# Fitting an antibody Fv to an Imm6 family immunity protein

A surface that mixes carboxylates with aromatic rings poses an awkward problem: a binder has to cover the rings without stranding charges away from water. This largely helical site on an Imm6 family immunity protein from Bacillus haynesii was such a surface.

Target sequence: MDNIFLDNLKDEVKVGFVLTVAERVFSVISKDDERYPEGREALNKSWLWVESYAVTGDDLYELIDDNADFTGISEFAEEEEDLNIARLWSLLVDAVAYTSWEAYKKRKSKIFTTSVRGY

Starting Fv: VH: QVQLVQSGGGVVQPRRSLRLSCAASGFNIFIYDFHWVRQAPGKGLEWVAVIRGFGGNTYYADSVKGRFTVSRDNSKNTLYLQMNSLRAEDTSVYYCARTKFTRFETGIPHPEMRTWGQGTLVTVSS VL: QPVLTQPPSASGSPGQRVTISCSGSSSNIGSNYVNWYQQLPGTAPKLLIYSDNNRPSGVPDRFSGSKSGTSASLAISGLQSEDEAVYYCAAADDSLGYIVVFGGGTKLTVL

Every structure and effect on binding here was computed, not measured. HC and LC denote the binder's heavy and light chains, numbered sequentially rather than by an antibody scheme. Each mutant was compared with its parent sequence, the best design up to that point.

## 1. HC F54V

HC F54V replaced a CDR-H2 ring with a small branched side chain. The starting Fv had no reliable pose, so HC Phe54 had no assignable partners. Predicted affinity decreased relative to the parent sequence. The mutant could not be placed either, leaving the loss unexplained.

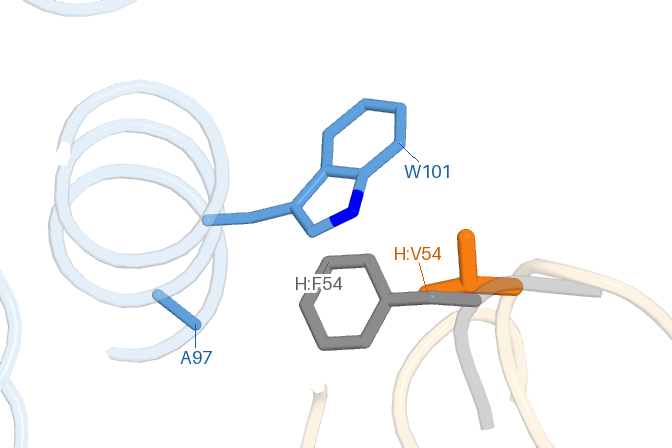
HC F54V near target Ala97 and Trp101, with the old side chain gray, the new one orange and target residues blue. These views use one predicted model apiece and draw its polar contacts as dashes; the text counts only contacts that most of the models share.

## 2. HC N28Y/T102V

HC N28Y/T102V put a ring into CDR-H1 and exchanged a hydroxyl for a methyl in CDR-H3, at positions without defined contacts. Once both edits were in, computed affinity was lower. Docking remained uncertain, and neither edit could be blamed individually.

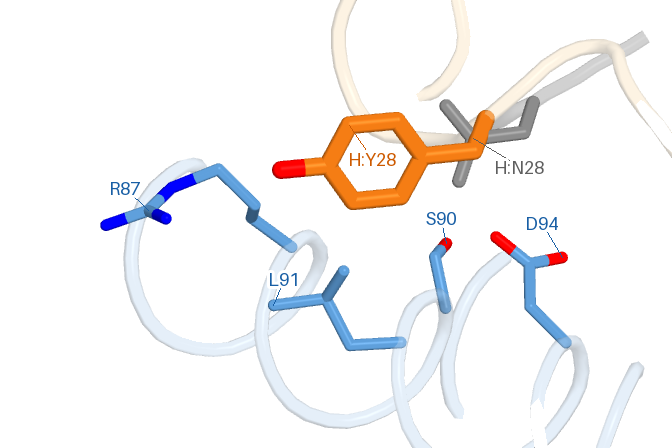
HC N28Y with target Arg87, Ser90, Leu91 and Asp94.

## 3. HC F54Y

HC F54Y added a hydroxyl to HC Phe54, whose partners were still unknown. The edit was worth a look because it impaired predicted binding despite keeping the ring. With no trustworthy pose, the cause stayed open, although aromaticity alone appeared insufficient.

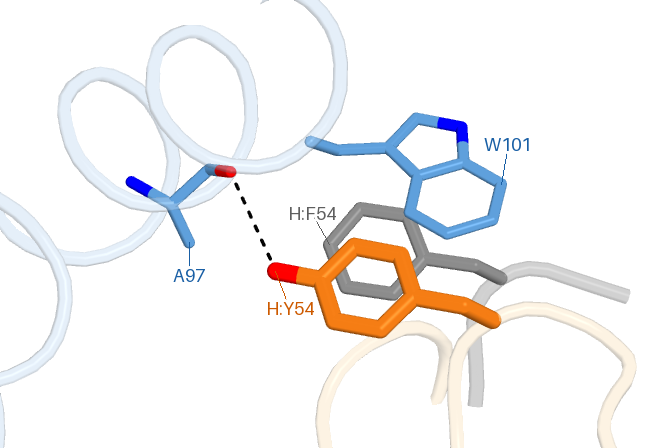
HC F54Y with target Ala97 and Trp101.

## 4. HC G55E

HC G55E installed a carboxylate at a CDR-H2 glycine with no assigned contacts. With it in place, modelled binding was stronger than for the parent sequence, and the edit was carried forward.

The complex now had a credible pose, in which HC Glu55 just grazed target Trp101. So light a contact hardly explained the gain; replacing glycine may have restricted the loop's conformations.

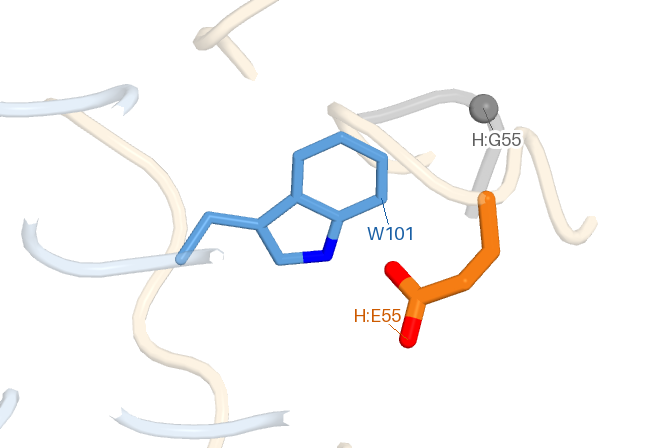
HC G55E with target Trp101.

## 5. HC N28S/T102A

HC N28S/T102A shortened two side chains. HC Asn28 had rested against target Asp94 and hydrogen-bonded to it, while HC Thr102 had brushed target Tyr61. Predicted affinity fell following the pair, and the pose became uncertain. Serine may have been too short to reach the carboxylate, but the edits were not separated.

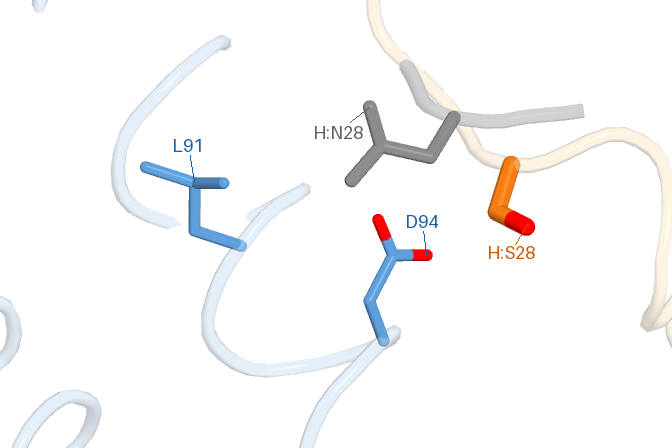
HC N28S with target Leu91 and Asp94.

## 6. HC I31L

HC I31L moved the branch point of a CDR-H1 side chain that had lain against target Ala97. Once leucine was in the sequence, expected affinity was far lower. No dependable pose remained. Since the two isomers are similarly hydrophobic, shape probably mattered, either against the target helix or within the loop.

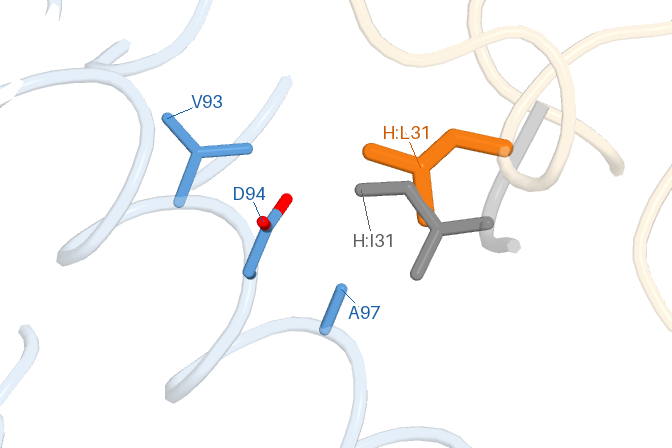
HC I31L with target Val93, Asp94 and Ala97.

## 7. HC N28R

HC N28R put a long cation in place of the amide bonded to target Asp94. The edit was instructive because it severely impaired predicted binding, despite offering a complementary charge. The Fv could no longer be placed reliably. Together with the earlier paired edits, this suggested that asparagine's size and hydrogen-bonding geometry suited the position.

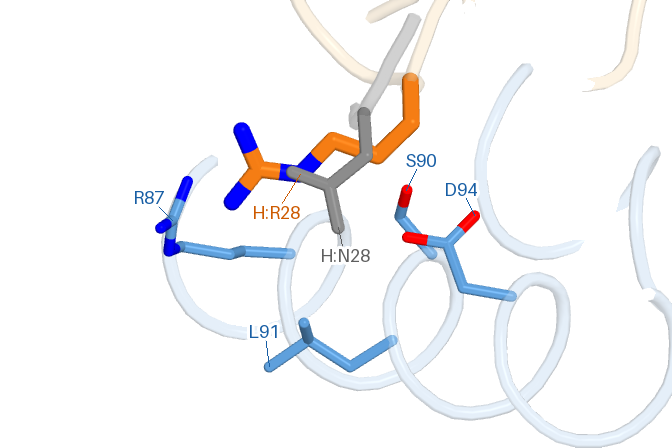
HC N28R with target Arg87, Ser90, Leu91 and Asp94.

## 8. HC T102G/R114K

HC T102G/R114K altered two CDR-H3 residues: the threonine skimming target Tyr61, and an arginine salt-bridged to target Glu75. With both edits in place, computed binding was stronger than for the parent sequence, and both were kept.

HC Lys114 bridged target Glu75 and Glu78, while HC Gly102 stayed in marginal contact with target Tyr61. HC His110 lost its hydrogen bond to that tyrosine. The extra ion pair or a freer backbone could have helped, but neither edit was tested alone.

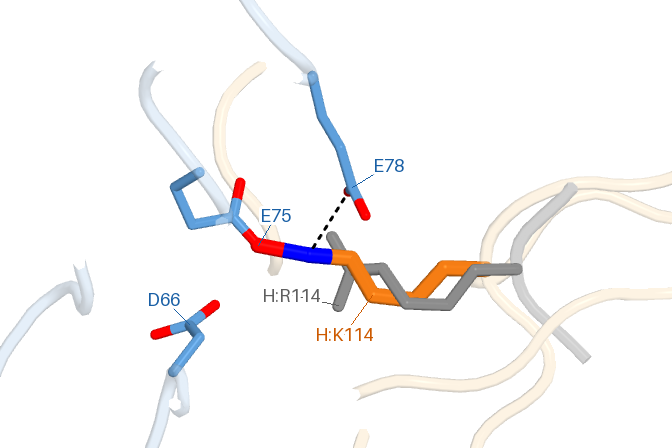
HC R114K with target Asp66, Glu75 and Glu78.

## 9. HC R103G

HC R103G removed a CDR-H3 side chain that had formed salt bridges with target Asp58 and Glu62 and leaned on target Tyr61. Predicted affinity increased greatly over the parent sequence, and the edit was retained.

HC Gly103 scarcely reached target Asp58, but the pose shifted. Target Tyr61 gained a hydrogen bond to the HC Ile31 backbone and contact with HC Phe54, while HC Glu55 paired with target Lys108. In exchange, HC Lys100 lost its salt bridge to target Asp65, and HC Phe101 left target Ile64 and Ala97. The bulky arginine had perhaps prevented a better overall seating, which two consecutive glycines allowed.

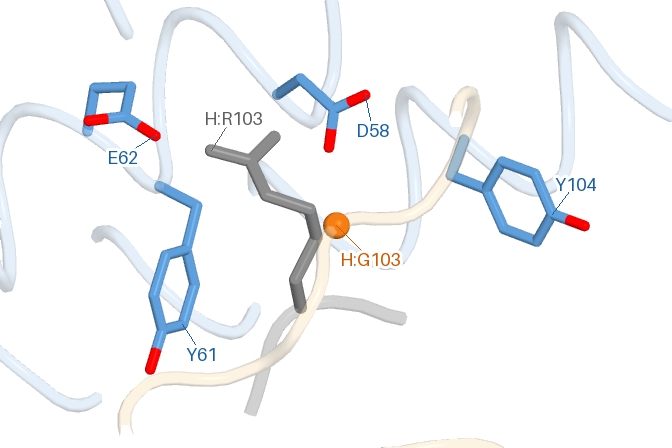
HC R103G with target Asp58, Tyr61, Glu62 and Tyr104.

## 10. HC E105N

HC E105N shortened and neutralized a CDR-H3 glutamate that had paired with target Arg107 and hydrogen-bonded through its backbone to target Asp58. Once asparagine was there, modelled affinity was much lower. No convincing pose emerged, suggesting that the salt bridge had helped anchor the loop.

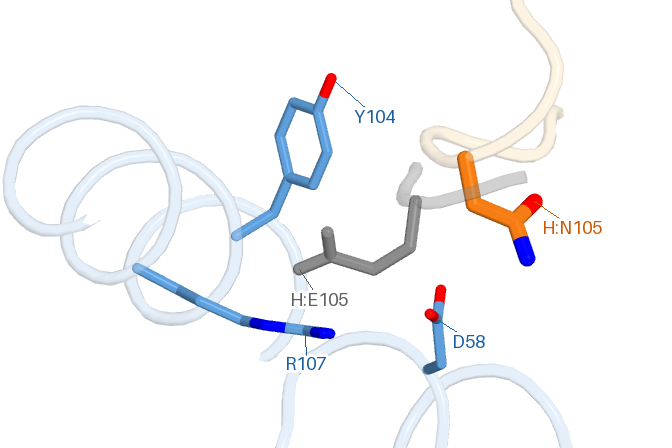
HC E105N with target Asp58, Tyr104 and Arg107.

## 11. HC Y32R

HC Y32R replaced a CDR-H1 tyrosine that had only glancing contacts with target Tyr61, Asp65, Ser74 and Glu78. The edit deserved attention because it sharply weakened predicted binding.

HC Arg32 formed salt bridges with target Asp65 and Glu78, lay against the latter, and hydrogen-bonded to target Ser74, but all in a different pose. Those attractive local contacts apparently did not repay the loss of the previous arrangement.

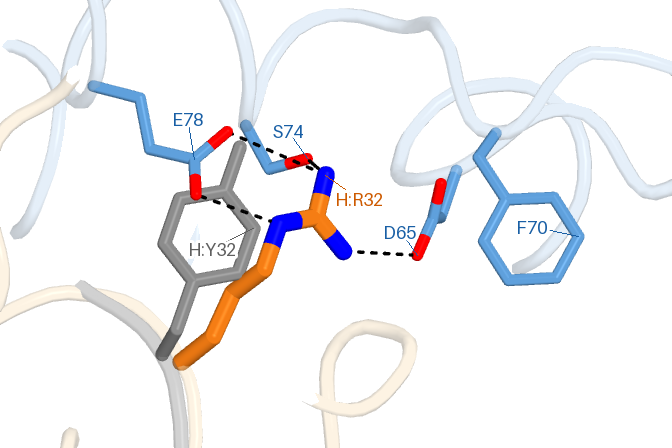
HC Y32R with target Asp65, Phe70, Ser74 and Glu78, with the old binder laid onto the new pose.

## 12. HC F27D/LC Y50I

HC F27D/LC Y50I changed both chains. HC Phe27 in CDR-H1 had no persistent target contact, whereas framework residue LC Tyr50 had covered target Ala68 and Phe70 and hydrogen-bonded to that alanine's backbone. With the pair in place, expected binding was weaker than for the parent sequence.

HC Asp27 hydrogen-bonded to target Ser90 but sat near the like charge of target Glu78, whose backbone gained a hydrogen bond with that of HC Gln1. LC Ile50 merely brushed target Asn67. Charge repulsion, the lost tyrosine contacts or both could have been responsible.

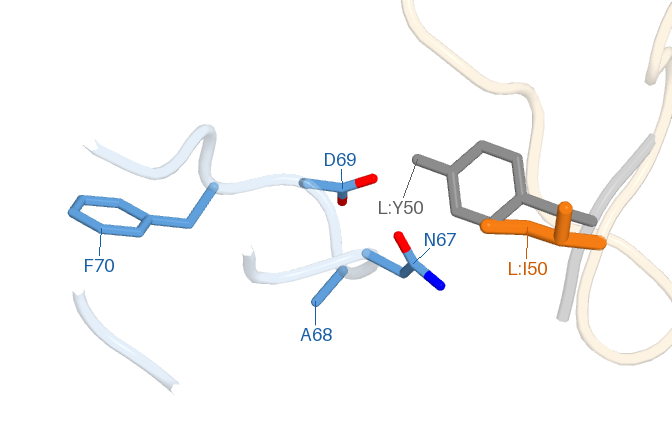
LC Y50I with target Asn67, Ala68, Asp69 and Phe70.

## 13. HC Y32L

HC Y32L substituted an aliphatic side chain for the tyrosine grazing target Tyr61, Asp65, Ser74 and Glu78. Computed affinity dropped steeply relative to the parent sequence, and the pose became unreliable. The tyrosine's sparse contacts did not explain its sensitivity to both arginine and leucine; its ring may have supported the binding loops.

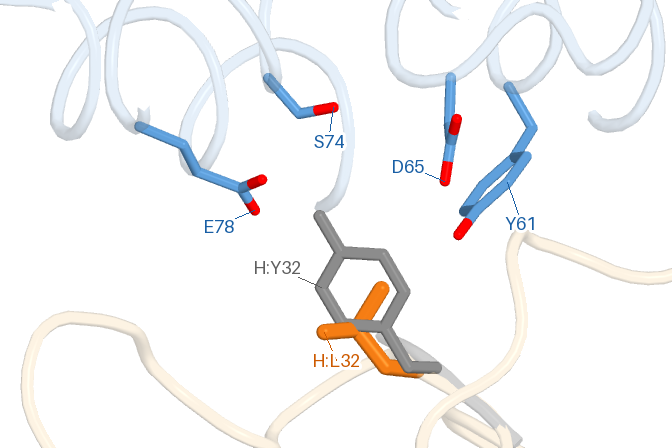
HC Y32L laid onto the earlier design's pose, with target Tyr61, Asp65, Ser74 and Glu78.

## 14. HC F54L/E112Y

HC F54L/E112Y replaced the ring nestled against target Tyr61 and Trp101, along with a CDR-H3 glutamate lightly touching target Asn67. Once both edits were in, predicted affinity was far lower.

In a shifted pose, HC Leu54 kept target Trp101 but lost target Tyr61, and HC Tyr112 met target Phe70. Leucine may have been unable to span both rings, although the second edit could also have contributed.

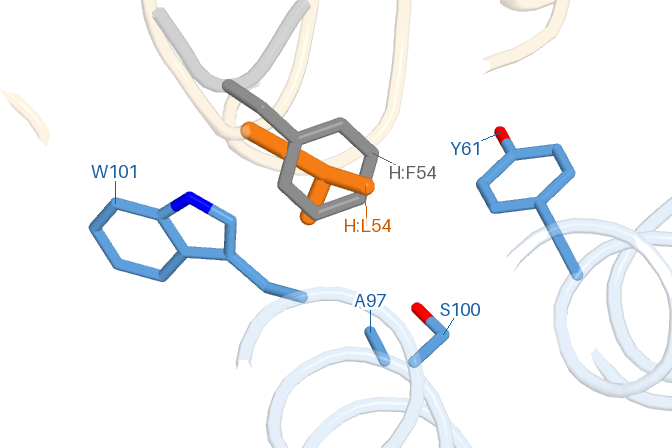
HC F54L with target Tyr61, Ala97, Ser100 and Trp101.

## The best design and what the target favored

The best design was mutant 9, carrying HC G55E/T102G/R103G/R114K. It was predicted to bind far better than the starting Fv, through a confidently modelled interface.

Final Fv: VH: QVQLVQSGGGVVQPRRSLRLSCAASGFNIFIYDFHWVRQAPGKGLEWVAVIRGFEGNTYYADSVKGRFTVSRDNSKNTLYLQMNSLRAEDTSVYYCARTKFGGFETGIPHPEMKTWGQGTLVTVSS VL: QPVLTQPPSASGSPGQRVTISCSGSSSNIGSNYVNWYQQLPGTAPKLLIYSDNNRPSGVPDRFSGSKSGTSASLAISGLQSEDEAVYYCAAADDSLGYIVVFGGGTKLTVL

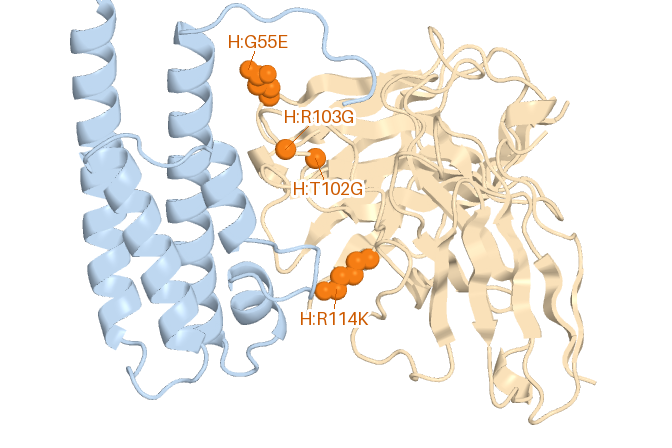
The whole final complex, with the target pale blue, the binder pale orange and side chains that differ from the start as orange spheres.

The predictions favored a hydrophobic center, with HC Phe30, Phe54, Phe101 and Phe104 gathered around target Tyr61 and Trp101, and HC Ile31 against target Ala97. A second patch surrounded target Phe70, using LC Leu47, Tyr50 and Pro56 together with HC Lys114, which no longer made its earlier salt bridges.

Around these patches, they favored locally matched charges: acidic HC Glu55 and Glu105 for target Lys108 and Arg107, and basic HC Arg98 and Lys100 for target Glu78 and Glu62. They also preferred glycine at HC 103, in a loop already carrying HC Gly102.

The modelled outcomes argued against replacing HC Asn28, Ile31, Tyr32, Phe54 or Glu105, even where the substitution looked conservative. They also argued against choosing arginine simply because the target is acidic: at HC 28, 32 and 103, a neutral residue gave much better predicted binding.